User: The target is an N-acetyltransferase domain-containing protein from Actinomycetes, possibly a single domain of it: MTDAAEQHRYEGRVDGQLAAIAEYIATPDLVVFTHTEVLPGHEGRGIASQLVHQALDDVRRQGSKVLPLCPFVAGWMQRHSEGYGDLEYRSRTTITASTG

The starting binder is an antibody Fv: VH: QVQLVQSGAEVKKPGASVKVSCKASGYTFTDYFMNWVRQAPGQGLEWMGNILPAIGLTNYNEKFKNRVTMTRDTSTSTVYMELSSLRSEDTAVYYCARLKKGGLDYWGQGTLVTVSS VL: DIVMTQSPDSLAVSLGERATINCKSSQSLFEPDIGKNELTWYQQKPGQPPKLLIYWGSTRASGVPDRFSGSGSGTDFTLTISSLQAEDVAVYYCQNFDIFSTTFGGGTKVEIK

Predicted structure:
């Protein structure tokens, strides 16, 4: 896994070949994952899952939280909620109208 | 140097709309949430919502969600806040403010919007 | 919604004396993952926009004098001005910090006695 910050994505490689990407927008306190893709010839090998796992560990080391707009990242975090549910940014409040 | 410059004061009648602009300079515009906060005369601060310019993601205070629209133009590094169906209680100074490290670290000069009949 | 309650509403303090402003939240603001409280303080002088003073409960923003300090944890927070100066006459606001939903306290006006 490589953080390609100039391309705003994490990259996963197999035998030197780009195999998967996880695109993001980095803000000071929040990393917004927008798109995940497995490149042709690398499907069905769990590469995107490994990439997301390693990317989320990197975000935790940075002290940031995650907003998973990407369905793949959101689903991965839900399936691994015991270890990674705390990394997802969640508002402390329910957004409600406090006046009429 | 980070600078947020807002559009000038406005006088509106009830039922009208107002659109306030906030032009950012001195930083990577797309990478920071921009917040809008208003302050009625003699009153405290009230958060209205924010926008992440890179993707146009908006989050609105429930109180305003049916009347407020926040947009951006990345080519001019400008965010906009439009408030419709104005009432006299919407008379306030409207601020844009940049989010960084758990706080609003740079604020615009404020835009007074007066709603009077 | 998190309710932020400041006290007192107004405070008069002699020059050089300590000013103490309290802020209470309806829910804990402690964030275990960063070990910090997501509580922020602002200063607003007449005719000016607010200025960031303290974030994460106790971290001074750049350029903020040492006489300003933030303390407390969980739901109870305090802003202290250790030796009040003339330029510290302002309204002070606390804020529960949340990227998607944030509220301010009602403000505490600090005046010279």
């Amino acid at each position: 896994m490589t953080d390609a910050a100039e391309q705003h994505r994490y990259e996963g490689r197999v035998d030197g070949q780009l195999a998967a990407i996880a695109e993001y927008i980095a803000t000071p306190d929040l990393v917004v994952f927008t798109h995940t893709e497995v490149l042709p010839g690398h499907e069905g090998r769990g590469i995107a899952s490994q990439l997301v796992h390693q990317a989320l560990d990197d975000v935790r080391r940075q002290g940031s939280k995650v907003l998973p707009l990407c369905p793949f990242v959101a689903g991965w975090m839900q399936r691994h909620s015991e270890g990674y549910g705390d990394l997802e940014y969640r508002s402390r409040t329910t957004i409600t109208a406090s006046t009429g | 140097q980070v600078q947020l410059v807002q559009s000038g004061a406005e006088v509106k009648k009830p039922g009208a709309s107002v659109k306030v602009s906030c032009k950012a300079s001195g930083y990577t515009f797309t990478d920071y949430f921009m917040n809008w906060v208003r302050q009625a005369p003699g009153q405290g601060l009230e958060w209205m919502g924010n926008i992440l310019p890179a993707i146009g993601l908006t989050n609105y205070n429930e109180k305003f969600k049916n009347r407020v629209t926040m947009t951006r133009d990345t080519s001019t590094s400008t965010v906009y806040m439009e408030l419709s169906s104005l009432r006299s209680e919407d008379t306030a100074v409207y601020y844009c403010a940049r989010l960084k490290k758990g706080g609003l670290d740079y604020w615009g000069q404020g835009t007074l919007v007066t709603v009077s009949s | 919604d998190i309710v932020m309650t400041q006290s007192p509403d107004s405070l008069a303090v002699s020059l050089g004396e300590r000013a103490t402003i309290n802020c209470k939240s309806s829910q804990s603001l402690f964030e275990p993952d960063i070990g910090k409280n997501e509580l922020t303080w602002y200063q607003q002088k007449p005719g000016q926009p607010p200025k960031l003073l303290i974030y994460w409960g106790s971290t001074r923003a750049s350029g903020v004098p040492d006489r300003f300090s933030g303390s407390g944890s969980g739901t109870d927070f305090t802003l202290t001005i250790s030796s009040l100066q003339a330029e510290d006459v302002a309204v002070y606001y606390c804020q529960n910090f949340d990227i998607f939903s944030t509220t301010f306290g009602g403000g505490t006006k600090v005046e010279i006695k």

What is the site like?

Expert: It combines hydrophobic strand residues, including Ile25, Leu30 and Leu67, with loops carrying Pro28, Asp29, Tyr89 and Arg92. Binder residues are marked HC (heavy chain) or LC (light chain), unmarked residues are the target's, and numbering is sequential along each chain. All structures and binding effects here come from prediction rather than laboratory measurement.

User: In the first trial, how does HC Lys100 to Gly with LC Phe30 to His fare against the start?

Expert: It is predicted to fare better and becomes the baseline. The lysine in CDR-H3 rests on Pro28, whereas glycine only grazes Pro28 and Asp29. LC position 30 makes no lasting contact either way, so the contacts don't explain the gain.

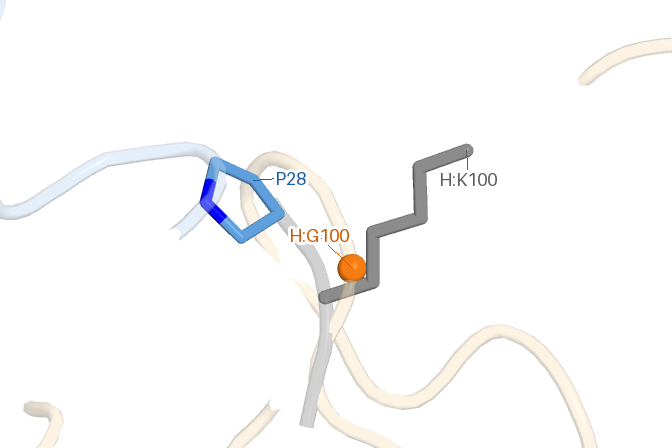
HC Lys100 to Gly beside Pro28, with the old side chain gray, the new orange and target residues blue. These views use one predicted model apiece and draw its polar contacts as dashes; only those that persist from model to model count as bonds in the text.

User: Are HC Gly102 to Ser, LC Phe100 to Tyr and LC Ser101 to Tyr favourable together?

Expert: No, the prediction is strongly unfavourable. HC Ser102 adds a hydrogen bond to Asp29, and LC Tyr101 keeps the contact with Thr93. However, LC Tyr100 in CDR-L3 loses phenylalanine's packing against Leu67 and Ile95. Its hydroxyl may suit that greasy surface poorly.

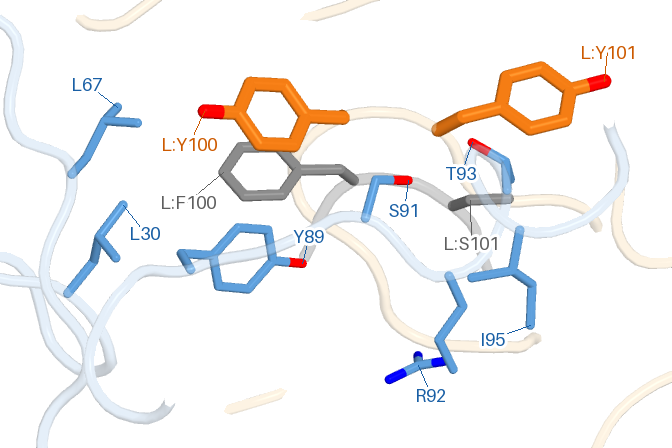
LC Phe100 to Tyr and LC Ser101 to Tyr near Leu67, Tyr89 and Thr93.

User: Should I worry that HC Asp31 to Ser with LC Asp33 to Ser might wreck binding?

Expert: No, they should enhance predicted binding, and both are kept. LC Asp33 in CDR-L1 forms a salt bridge with Lys65 but sits close to the like-charged Asp86. Serine still hydrogen-bonds to Lys65 and plausibly relieves that repulsion. HC position 31 stays peripheral.

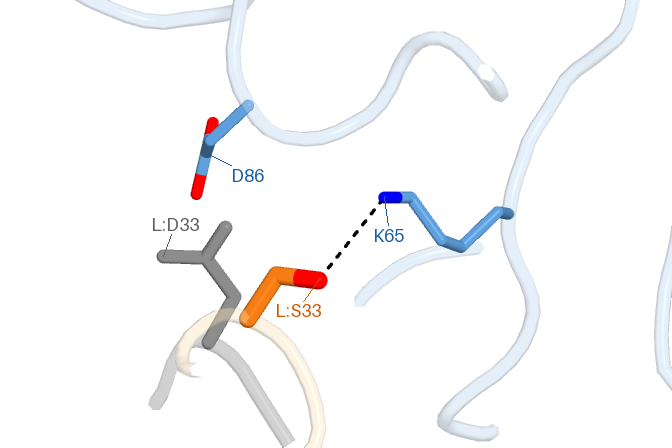
LC Asp33 to Ser beside Lys65 and Asp86.

User: With HC Ile55 to Tyr and LC Ile99 to Met, would binding get stronger?

Expert: No, it is expected to weaken. The tyrosine in CDR-H2 reaches beyond Ile25 to Thr34, Leu69 and Thr99, but loses isoleucine's backbone hydrogen bond with the target's Gly100. Methionine keeps Leu30 and Tyr89 and adds Asp29. Broader contact need not mean better fit, and the compact isoleucines stay.

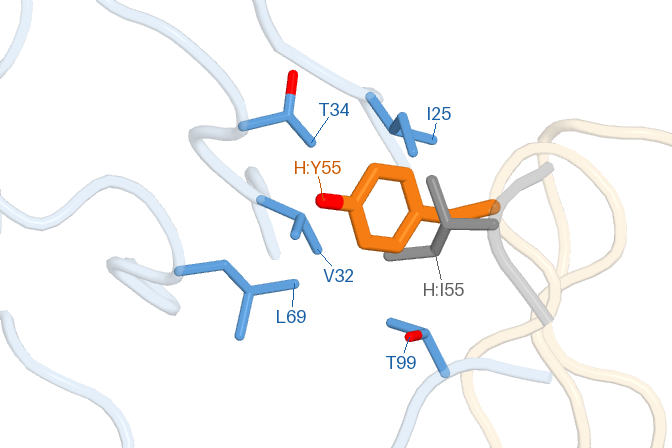
HC Ile55 to Tyr near Ile25, Thr34 and Leu69.

User: Comment on whether HC Lys101 to Arg, LC His30 to Phe and LC Phe100 to Leu favour binding.

Expert: They are predicted neither to favour nor to disfavour it, so the baseline stands. The first two positions make little or no contact. LC Leu100 holds Tyr89 and Ile95 while giving up Leu67 and Ser91, suggesting that a smaller nonpolar side chain can serve here.

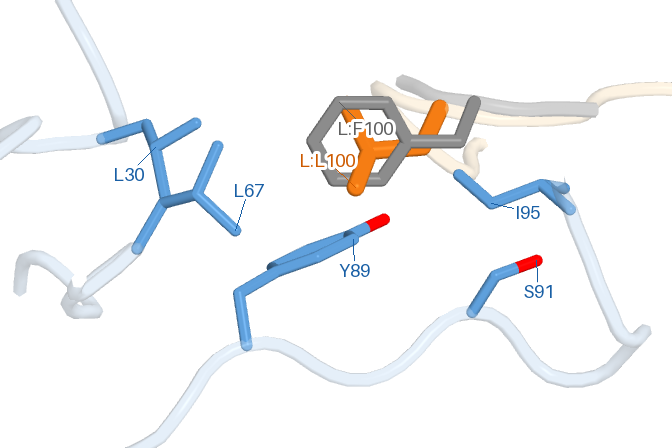
LC Phe100 to Leu near Leu67, Tyr89 and Ile95.

User: Were the binder to carry HC Ser31 to Asp and HC Gly100 to Lys, how would it fare?

Expert: Likely worse than the baseline. Both restore starting residues. Lysine regains Pro28, and aspartate, like serine, only skims Ala26 to Pro28. The contacts offer no clear cause, but the result supports keeping this small, uncharged pair.

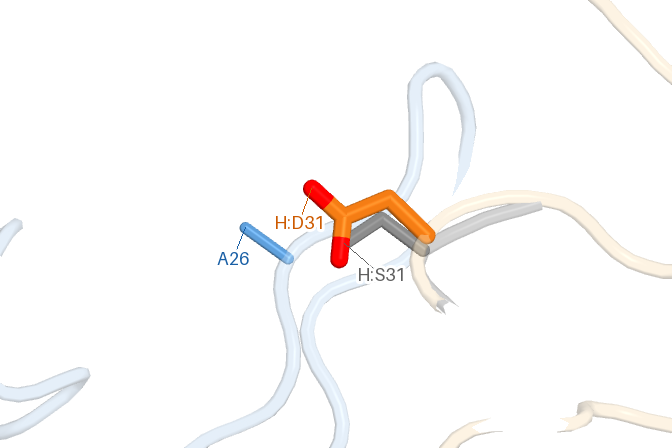
HC Ser31 to Asp beside Ala26.

User: How does LC Glu31 to Asp with LC Glu38 to Asp compare?

Expert: It fares better in the prediction and is the new baseline. Both CDR-L1 salt bridges survive, LC Asp31 with Lys65 and LC Asp38 with Arg92, and the LC Ser28 backbone gains a hydrogen bond to Arg92. Shorter acids may hold these partners with less flexibility.

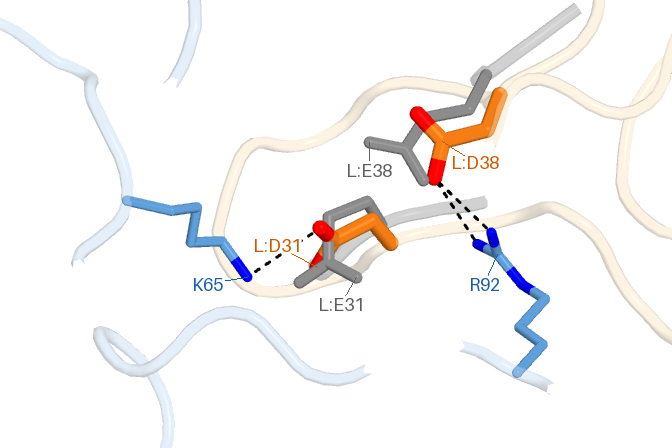
LC Glu31 to Asp and LC Glu38 to Asp with Lys65 and Arg92.

User: Is combining HC Ala54 to Gly, HC Lys101 to Arg and LC Lys36 to Arg favourable?

Expert: It is predicted to be neutral and is not carried forward. Glycine gives up most of alanine's contact with Ile25, while HC Arg101 moves onto Pro28 and LC Arg36 brushes Asp29 and Gly63. Small gains and losses may cancel.

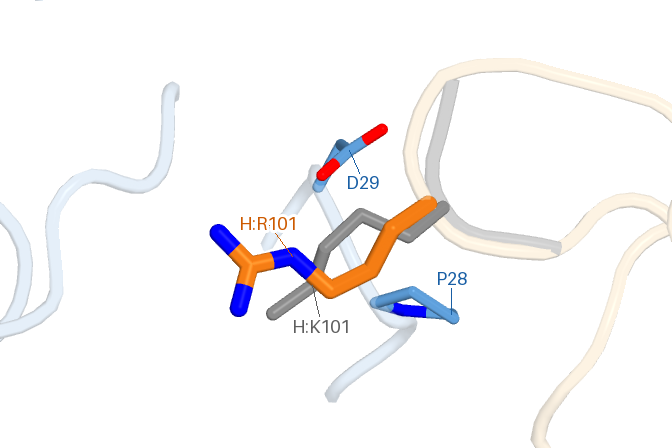
HC Lys101 to Arg near Pro28 and Asp29.

User: Should HC Ala54 to Ser with LC Leu29 to Phe worry me?

Expert: Yes, binding is predicted to worsen. Serine still sits against Ile25, but Arg92 loses its hydrogen bonds to the backbone at LC positions 28 and 29, and its salt bridge with LC Asp38. That disrupted network is a plausible cause.

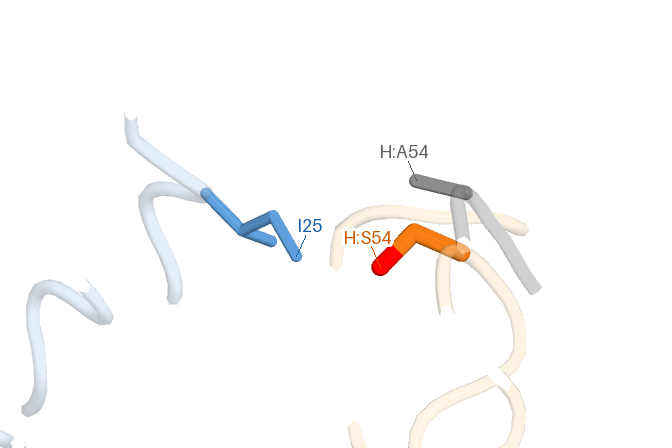
HC Ala54 to Ser beside Ile25.

User: Would HC Leu57 to Tyr, HC Lys101 to Arg and LC Ile34 to Thr strengthen binding?

Expert: Yes, modelled binding gets stronger, and all three join the baseline. HC position 57 shifts from the target's tail, Ala97 to Thr99, onto Leu69, while HC Leu52 gains Val32 and HC Ile55 gains Thr34. HC Arg101 now forms a salt bridge with Asp29, and LC Thr34 remains marginal. Since the arginine also appears in neutral trials, the fuller CDR-H2 packing may matter, though no substitution is isolated.

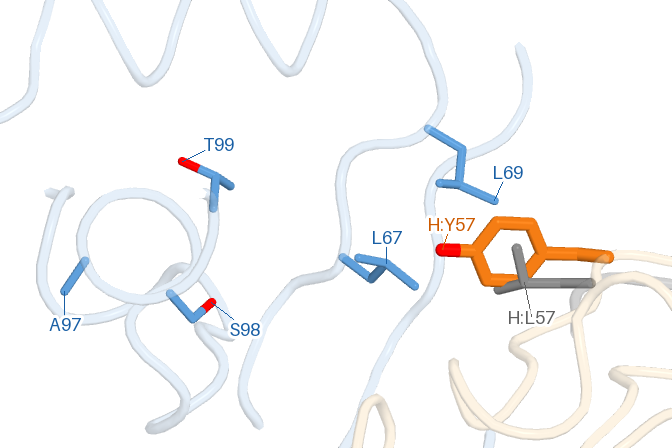
HC Leu57 to Tyr near Leu69, Ala97 and Thr99.

User: Do HC Tyr32 to Met and LC Phe100 to Asn favour or disfavour binding?

Expert: They strongly disfavour predicted binding. Methionine keeps Pro28, but LC Asn100 loses Leu67 and Ser91 despite a backbone hydrogen bond to Tyr89, and the HC Arg101 salt bridge disappears. Leucine loses those same two contacts without evident harm, so the amide's polarity is a likelier problem.

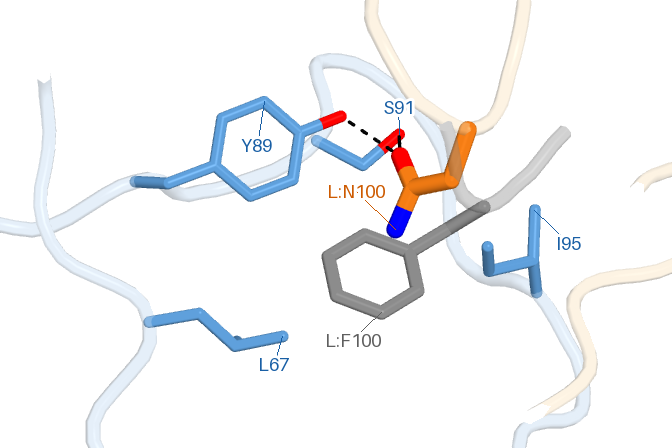
LC Phe100 to Asn near Leu67, Tyr89 and Ser91.

User: How would a binder with HC Tyr32 to Phe and LC Asp98 to Leu fare?

Expert: Likely far worse. Phenylalanine preserves the Pro28 contact. LC Asp98 in CDR-L3 hydrogen-bonds to Tyr89, Ser91 and the Arg92 backbone, whereas leucine merely leans on Arg92. Losing all those bonds probably drives the drop.

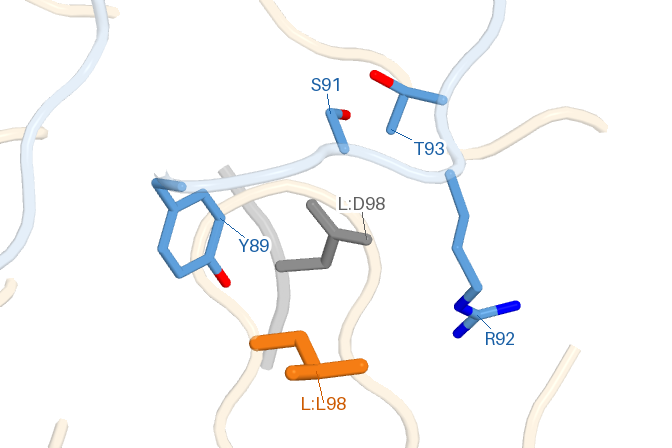
LC Asp98 to Leu near Tyr89, Ser91 and Arg92.

User: How does HC Leu99 to Phe with LC Phe97 to Tyr do?

Expert: It is predicted to fare worse. HC position 99 hardly reaches Pro28 either way. LC Tyr97, unlike phenylalanine, hydrogen-bonds to Asp29, but HC Arg101 loses its salt bridge there and LC Asp98 its bond to Tyr89. The new bond may come at the expense of existing ones.

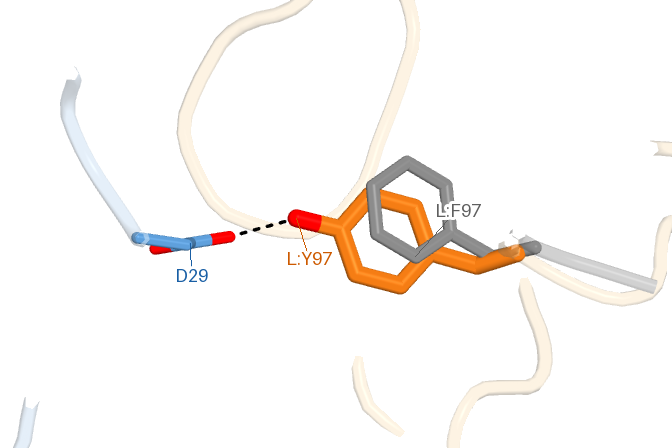
LC Phe97 to Tyr beside Asp29.

User: Are HC Leu52 to Ile, HC Tyr57 to Trp and HC Arg101 to Thr favourable?

Expert: No, they are computed to be unfavourable. Isoleucine keeps Ile25 and Val32, and tryptophan extends from Leu69 to Leu67 and Ala97. Threonine is short and uncharged, so the Asp29 salt bridge goes. That may contribute, but the larger ring could also fit less well.

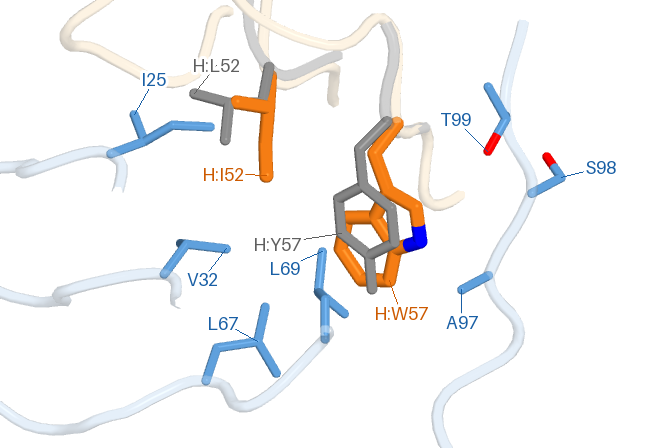
HC Tyr57 to Trp and HC Leu52 to Ile near Ile25, Val32, Leu67 and Leu69.

User: Could LC Leu29 to Tyr with LC Phe97 to Met wreck binding?

Expert: No, they seem to leave predicted binding alone, and the baseline stays. Tyrosine trades a backbone hydrogen bond for packing on Arg92, while methionine remains at the fringe. LC Asp38 keeps its salt bridge, which may explain why a ring at LC position 29 is tolerated this time. The HC Arg101 salt bridge is lost, so it appears dispensable here.

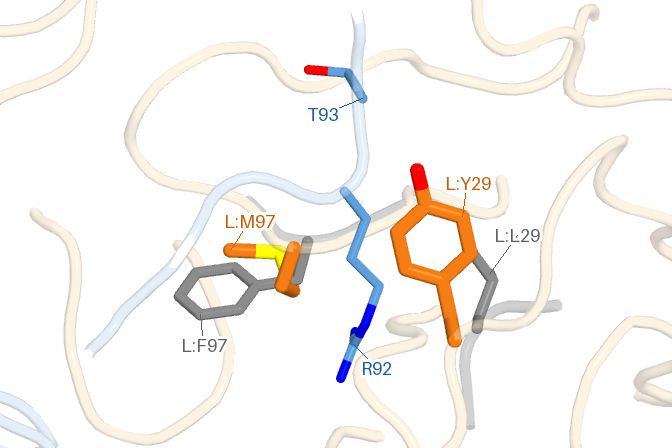
LC Leu29 to Tyr and LC Phe97 to Met near Arg92 and Thr93.

User: Which design is best overall?

Expert: The baseline from the tenth trial, predicted to bind far better than the start, with a confidently modelled interface. It carries HC Ser31, Tyr57, Gly100 and Arg101, and LC His30, Asp31, Ser33, Thr34 and Asp38.

Its sequence is: VH: QVQLVQSGAEVKKPGASVKVSCKASGYTFTSYFMNWVRQAPGQGLEWMGNILPAIGYTNYNEKFKNRVTMTRDTSTSTVYMELSSLRSEDTAVYYCARLGRGGLDYWGQGTLVTVSS VL: DIVMTQSPDSLAVSLGERATINCKSSQSLHDPSTGKNDLTWYQQKPGQPPKLLIYWGSTRASGVPDRFSGSGSGTDFTLTISSLQAEDVAVYYCQNFDIFSTTFGGGTKVEIK

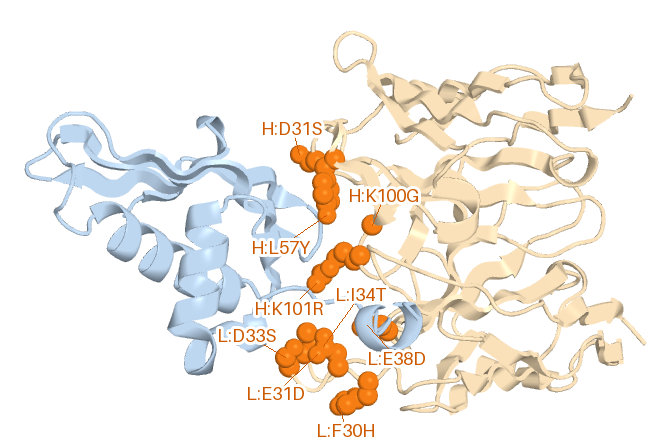
The final complex, with the target pale blue, the binder pale orange and changed side chains as orange spheres.

User: What does this target want from a binder?

Expert: The predictions favour a CDR-L3 with aspartate at LC 98 to hydrogen-bond with the Tyr89 to Arg92 loop, isoleucine at LC 99 against Leu30, and nonpolar phenylalanine or leucine at LC 100. In CDR-L1 they favour short acids at LC 31 and 38 for Lys65 and Arg92, and neutral serine at LC 33 near Asp86.

On the heavy chain, they favour Leu52, Ile55 and Tyr57 covering the target's Ile25, Val32, Thr34 and Leu69. HC Tyr32 on Pro28, HC Arg101 near Asp29 and small residues at HC 31 and 100 complete the preferred set.

They discourage polar groups at LC 100, a hydrophobe at LC 98, larger rings at HC 55 or 57, and breaking the LC Asp38 salt bridge. Because every trial combines substitutions, each single-position preference remains an inference.